Target, a Mycena phosphatidylglycerol/phosphatidylinositol transfer protein: MFSRVTILFLWSALFLYAYASGWEYVDCGSPSQPLRIDSIELSPDPPVPGQDLSVTVKANVTETIEEGAAAGVVVKLGLIKLVQKTFDVCEEARNANAPFTCPVQPGPYTVVHTVALPREIPKAKFLIQVRGLGDSLCLDLRINFMKSAASIFTSPF

Starting minibinder, 92 residues: DEYLEPYLEFLLNDDFNLQLEEDDDDGHGDDLHFSEEDYMTYQSAKRLLEAMLRYVDRMPPEDPEERERMKRRLEELYEKLERIFRRLRQRQ

A model of the two together, with the target as the first chain:
Amino acid sequence: MFSRVTILFLWSALFLYAYASGWEYVDCGSPSQPLRIDSIELSPDPPVPGQDLSVTVKANVTETIEEGAAAGVVVKLGLIKLVQKTFDVCEEARNANAPFTCPVQPGPYTVVHTVALPREIPKAKFLIQVRGLGDSLCLDLRINFMKSAASIFTSPF
Amino acid sequence: DEYLEPYLEFLLNDDFNLQLEEDDDDGHGDDLHFSEEDYMTYQSAKRLLEAMLRYVDRMPPEDPEERERMKRRLEELYEKLERIFRRLRQRQ
């Protein structure tokens, strides 16, 4: 009996933690995709407007990524599309001085990218959709900025 | 403030453009409902653009033509946002 009460408290804590997370990602691709996302970590987590945000992506490449590989990125705020652009993966990696070069050989990779978040980021639910050419990647990233992290820390509500 | 400068460079990029989600559809009836969250999103985006316009107006202009270009671009984005909002309101 007492172990059930302890389990209920643990479930409640997990449930509250999930609601306070503020972001999530979904690998929407098939199991046969040449690029699989193993994990995405944000620092700080949740992201804080007005601070640098570090994004760490761990991925497994199962097929060589050749020159000419492309990825489409769409950024949305609710019903408003902000960005729709296709990137040449290898050119962007070279321009960013990424720790890998094309052709990218199969294997595990860790990529860290840091973004400066403006203090006045819109209070909205951000959806970032990434689609690799030829169904090589399907990734959705959702970040909830309707409540700032500072608001969460200073307000019990 | 000091975080607005990088944001201004991003907003002035030609890749950044405001579009209502349905503008990319191949045509069909969309039952998009204008929610409380959509209204809050619109208002937050509007306030940001207004802040950016005030920032550009207060900048010491070393290049008056560049300052004017920034202002025109921000005004264009503001007008697009107002158009999107009017379309969303008409669906309520």

The site combines a strand-and-loop stretch of the target, K76 to K85, with the segment from P118 to K125 and nearby M146. It mixes nonpolar side chains with several lysines. The binder meets it with three helices and the long loop between the first two. All structures and binding effects here are computed rather than measured, and may be mistaken.

## Mutant 1: Y3L, L18E

Y3L in helix 1, together with L18E in the loop, is predicted to bind worse than the starting design. Originally Y3 rests against target G50 and P118, while L18 grazes target I80, K81 and L82. The mutant cannot be placed reliably, so its contacts are unknown and neither substitution can be singled out.

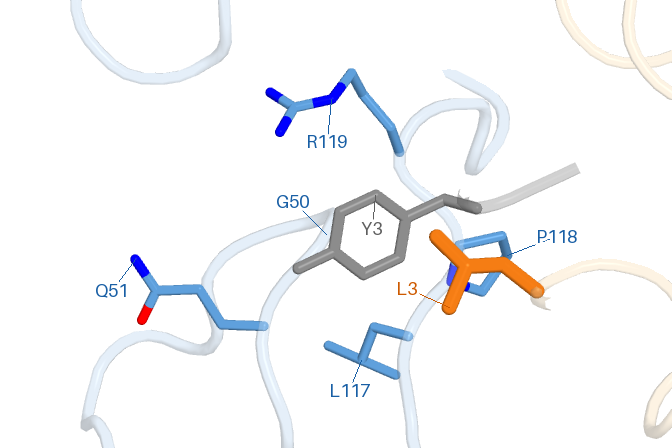
Y3L near target G50, P118 and R119, with the old side chain in gray, the new one in orange and target residues in blue. Here and below, any dashes link polar atoms that lie close in one sampled model; the text counts only contacts that most of the models share.

## Mutant 2: Y3L, N17L

Pairing Y3L with the loop substitution N17L is expected to leave affinity about the same. L3 only brushes target P118 and R119. L17 keeps the backbone hydrogen bond to target L82 and adds contact with target Q84. Since Y3L is tolerated here, L18E seems the likelier liability in mutant 1.

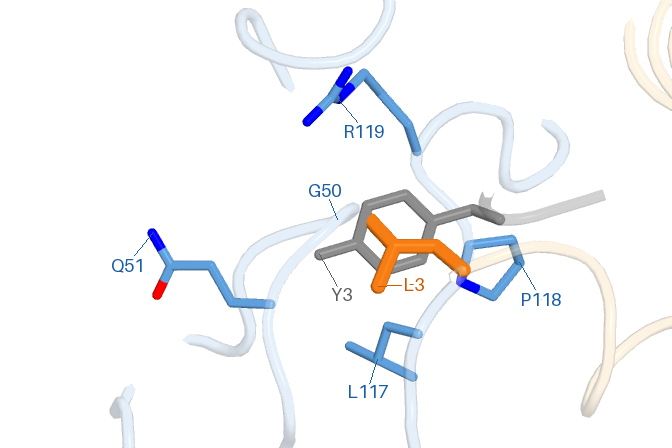
Y3L beside target G50, P118 and R119.

## Mutant 3: L81Y

L81Y, in helix 3, is predicted to bind about as well as the start. Tyrosine packs against target I80, which leucine scarcely reaches. The binder also shifts, gaining a hydrogen bond from its T41 to the target's K125 backbone but losing contacts with target P118, K85 and P122. Gains and losses may cancel.

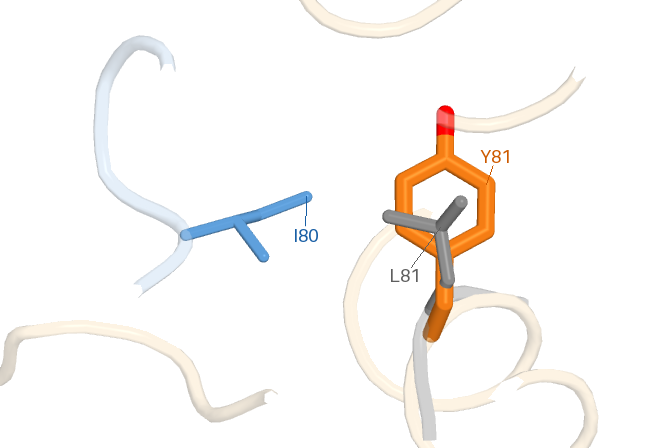
L81Y and target I80, with the old binder laid onto the new pose.

## Mutant 4: T41E

The helix 2 substitution T41E is expected to reduce affinity. Threonine sits against target L77 and A124, and the glutamate version yields no dependable model of the complex. A longer, charged side chain plausibly fits poorly between these nonpolar neighbors.

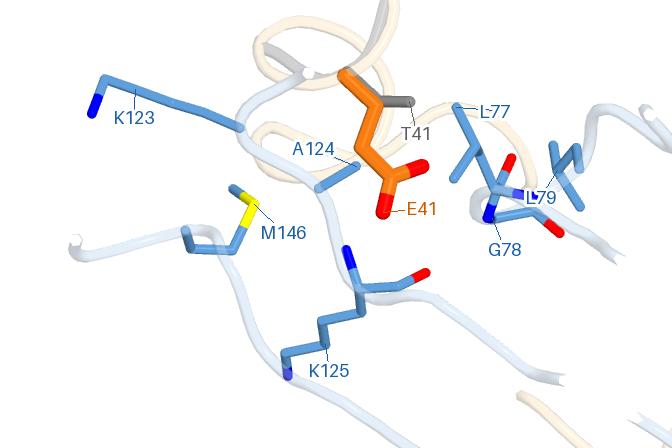
T41E near target L77 and A124, with the mutant laid onto the earlier design's pose.

## Mutant 5: Y7F

With Y7F in helix 1, no real change in affinity is expected. Both rings lie against target P118, so the tyrosine hydroxyl appears to contribute little in this arrangement. The starting design remains the current lead.

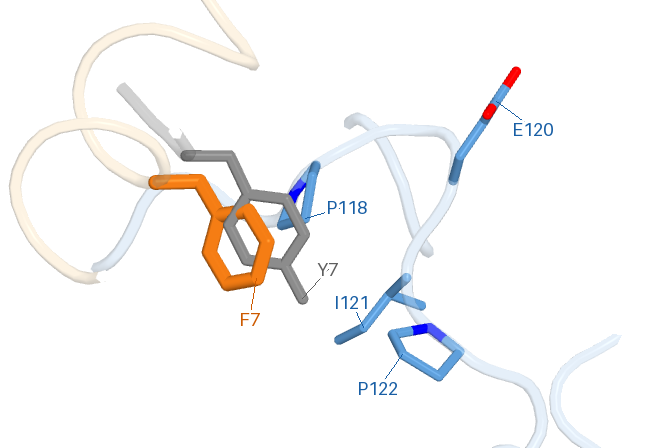
Y7F beside target P118, E120 and P122.

## Mutant 6: S44T, A51G

The mutant carrying S44T and A51G, both in helix 2, is expected to be a weaker binder. In the current lead, S44 nestles against target P122 and K123, and A51 lightly touches target E120. The mutant's placement is uncertain. Threonine could crowd the site, or glycine could loosen the helix.

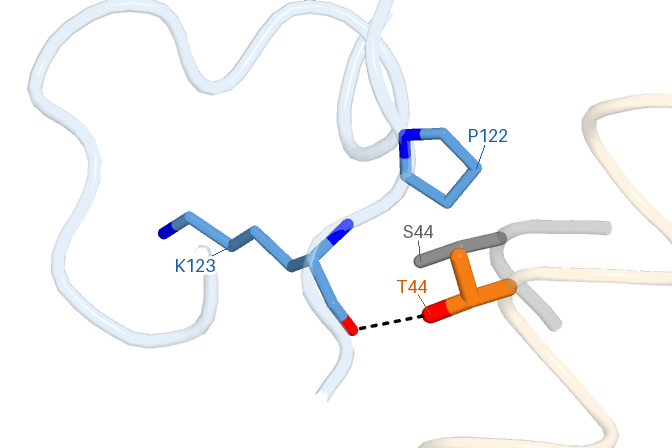
S44T next to target P122 and K123.

## Mutant 7: F16V

F16V, in the loop, is expected to be a much stronger binder and becomes the current lead. Phenylalanine contacts target L82 and V83, whereas valine keeps only L82. The gains come in helix 1: Y3 trades target P118 for E120, while Y7 reaches target P122 and hydrogen-bonds to the E120 backbone. Binder L48 loses contact with E120. The smaller side chain may let helix 1 settle more closely, and valine also suits an extended backbone.

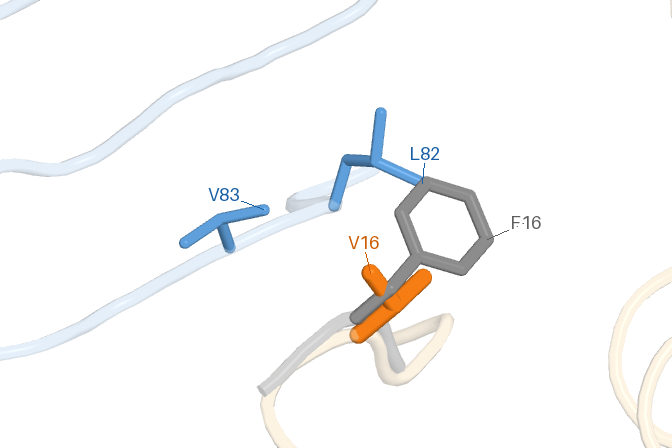
F16V against target L82 and V83.

## Mutant 8: F10L

F10L in helix 1 is predicted to bind worse than the current lead. The phenylalanine ring covers target L82 and V83, but leucine makes no lasting contact, and binder L18 moves from target I80 to L82. This nonpolar patch seems to need the ring's reach.

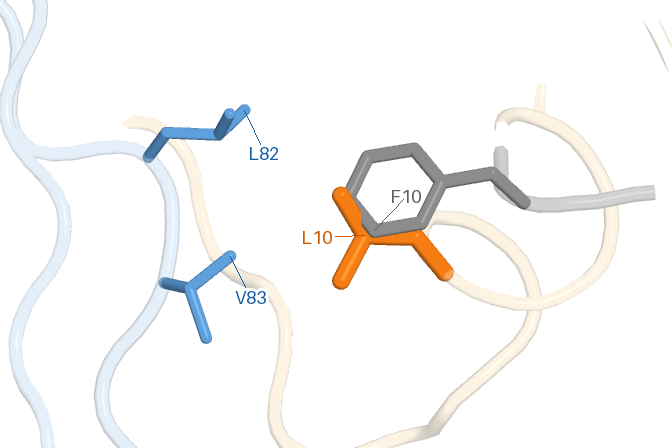
F10L facing target L82 and V83.

## Mutant 9: L18D

Reduced affinity is expected from the loop substitution L18D. Leucine's packing against target I80 gives way to a backbone hydrogen bond with target Q84, and the binder shifts. Y7 loses its hold on target E120 and P122, while binder D1 approaches the like-charged E120. Together with mutant 1, this suggests that an acid cannot replace the nonpolar anchor at position 18.

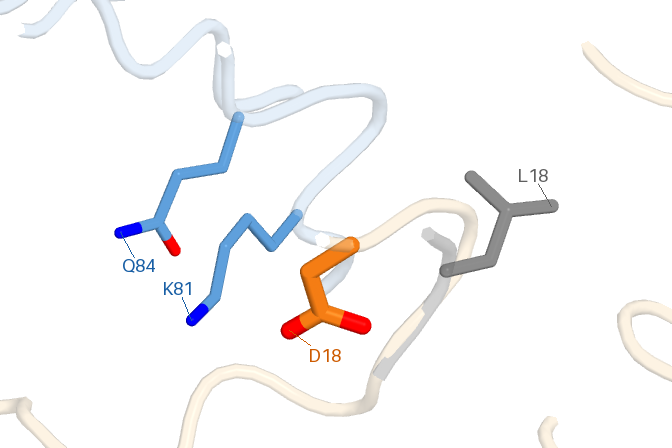
L18D near target K81 and Q84, with the old binder laid onto the new pose.

## Mutant 10: Y7F

Y7F, now on the F16V background, is expected to be a weaker binder. Here tyrosine contacts target P118, E120 and P122 and hydrogen-bonds to the E120 backbone. Phenylalanine retains only P118, and binder Y3 also slips off E120. The substitution was neutral in mutant 5, probably because Y7 had not yet formed these extra interactions.

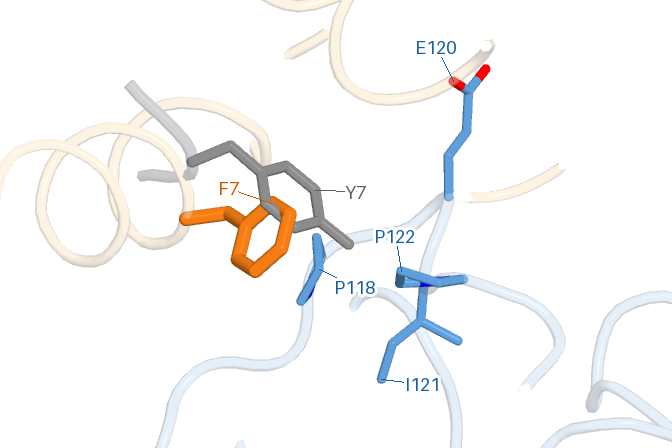
Y7F alongside target P118, E120 and P122.

## Mutant 11: Y7I, M40E

Y7I in helix 1 and M40E in helix 2 are together expected to enhance affinity, and both are carried forward. I7 gives up the hydrogen bond and target P122 but still packs against target P118 and E120. E40 preserves methionine's contact with target M146 and adds a salt bridge to target K123. Credit cannot be divided, but the tyrosine hydrogen bond is evidently dispensable in this combination.

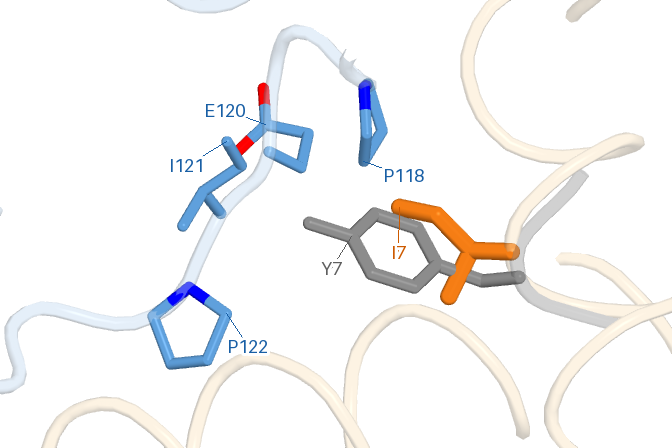
Y7I beside target P118, E120 and P122.

## Mutant 12: Q19T, E21D

The loop double mutant Q19T, E21D is predicted to bind better and takes over as the current lead. T19 keeps the backbone hydrogen bond to target K81, though glutamine's packing there is lost. Like glutamate, D21 contacts target K76 and L79, forming a salt bridge with K76 and a backbone hydrogen bond with L79. These contacts do not explain the gain. Shorter side chains might have less freedom to lose on binding.

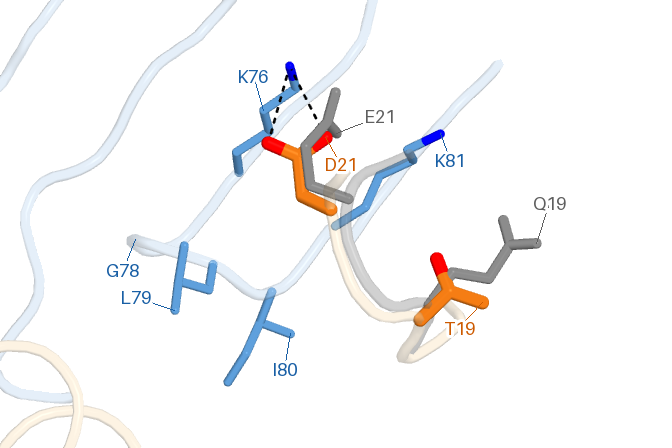
Q19T and E21D along target K76, L79 and K81.

## Mutant 13: T41I

T41I in helix 2 is expected to reduce affinity sharply. In the current lead, threonine touches target L77 and A124 and also hydrogen-bonds to the target's K123 backbone. Isoleucine keeps the packing and adds target M146, but has no hydroxyl for that bond. With T41E also predicted to be worse, this spot seems to favor a small, neutral, polar side chain.

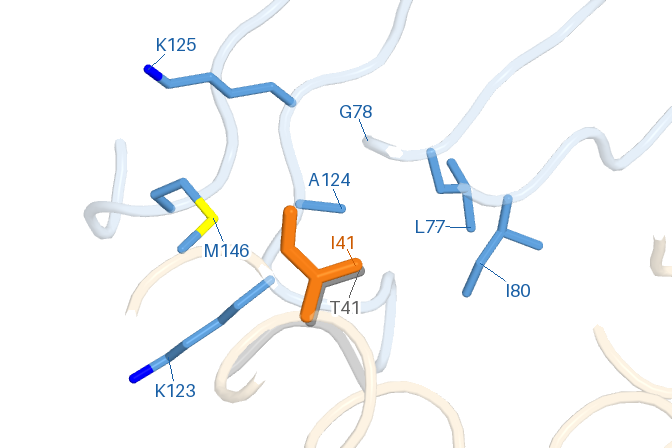
T41I among target L77, K123, A124 and M146.

## Mutant 14: N17D, I84T

Combining N17D in the loop with I84T in helix 3 is predicted to bind far worse. D17 retains the backbone hydrogen bond to target L82, but T84 hardly reaches target I80, which isoleucine packs against. Binder V16 loses L82, while Y3 gains contact with target G50. Lost nonpolar packing is a plausible cause, although the added charge may also matter.

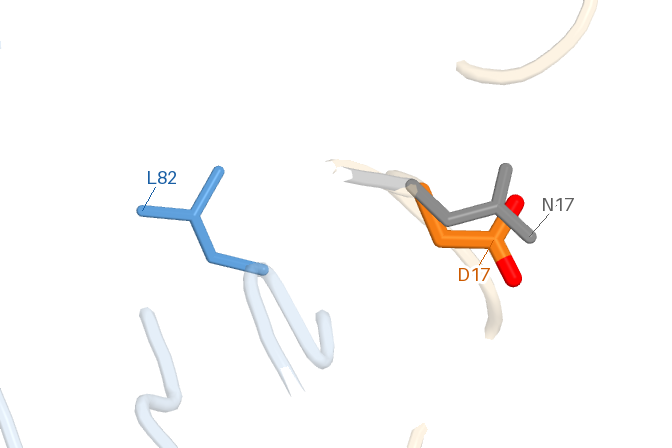
N17D next to target L82.

## Mutant 15: S44G, R58S

A much weaker binder is expected from S44G with R58S, both in helix 2. Serine contacts target P122 and K123 and hydrogen-bonds to the K123 backbone. Glycine loses all of this, and binder T41's bond to K123 disappears too. Position 58 has no steady target contact before or after, so S44G is the likelier cause, though R58S could affect the binder's fold.

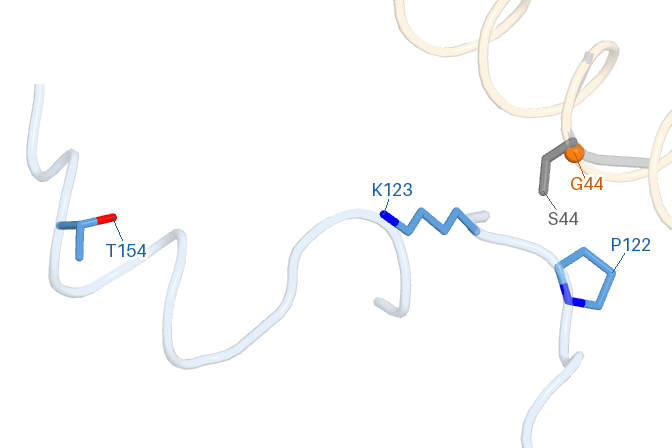
S44G opposite target P122 and K123.

## Mutant 16: I7F

I7F in helix 1 is predicted to bind worse. Isoleucine spans target P118 and E120, while phenylalanine again meets only P118. New contacts from binder Y3 and L48 apparently do not compensate. Across the position 7 mutants, contact with E120 seems to matter more than having an aromatic ring.

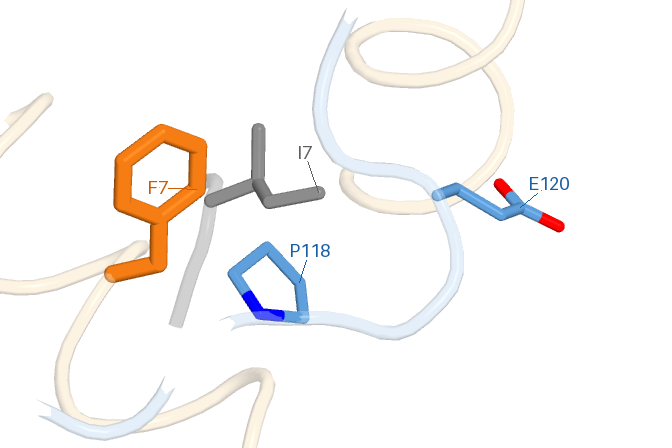
I7F near target P118 and E120.

## Mutant 17: L4Q, E40N

L4Q in helix 1 plus E40N in helix 2 is expected to reduce affinity. L4 packs against target E120, which glutamine merely skims. E40 lies against target M146, with its earlier salt bridge absent from the current lead, whereas N40 only grazes target K123 and M146. Binder T41 also loses its hydrogen bond to K123. Either substitution could be responsible.

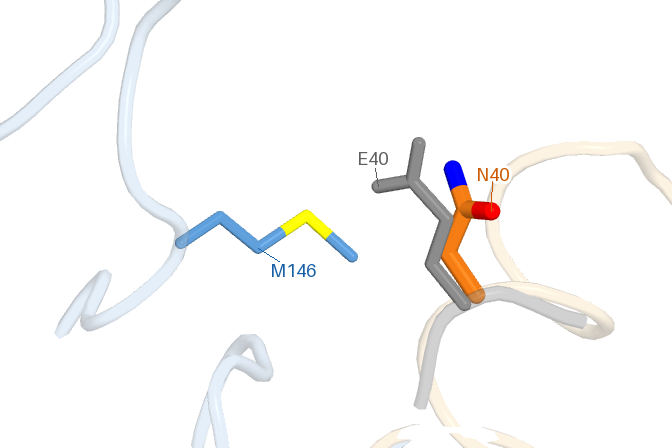
E40N beside target M146.

## The resulting design

The best design overall is mutant 12, which carries Y7I, F16V, Q19T, E21D and M40E. It is predicted to bind far better than the start, and its interface is modelled with confidence.

Final sequence: DEYLEPILEFLLNDDVNLTLDEDDDDGHGDDLHFSEEDYETYQSAKRLLEAMLRYVDRMPPEDPEERERMKRRLEELYEKLERIFRRLRQRQ

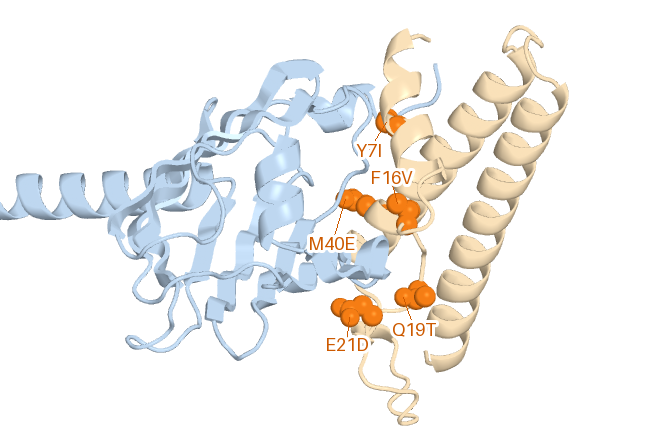
The whole final complex, with the target in pale blue, the binder in pale orange and side chains that differ from the start as orange spheres.

## What this target wants

The predictions favor a binder loop that runs along the target's edge, with backbone hydrogen bonds from positions 17, 19 and 21 to target L82, K81 and L79. Acidic side chains at binder 15, 21 and 37 pair with target K85, K76 and K125. Nonpolar cover comes from a large ring at 10 and a compact valine at 16 over target L82 and V83, from L18 and I84 against target I80, and from L88 against target L79.

On the other stretch, the predictions favor small hydroxyl side chains, T41 and S44, that hydrogen-bond to the target's K123 backbone. They also favor helix 1 side chains that reach target E120, as Y3, L4 and I7 do, and a side chain at 40 long enough to meet target M146. Support for I7, E40, T19 and D21 comes largely from paired substitutions.

The clearest things to avoid are phenylalanine at 16, leucine at 10, an acid at 18, a bulkier or charged residue at 41 and, once V16 is present, phenylalanine at 7. Replacing S44 or making positions 4 and 84 polar also looks unfavorable, though those changes were only tried alongside others.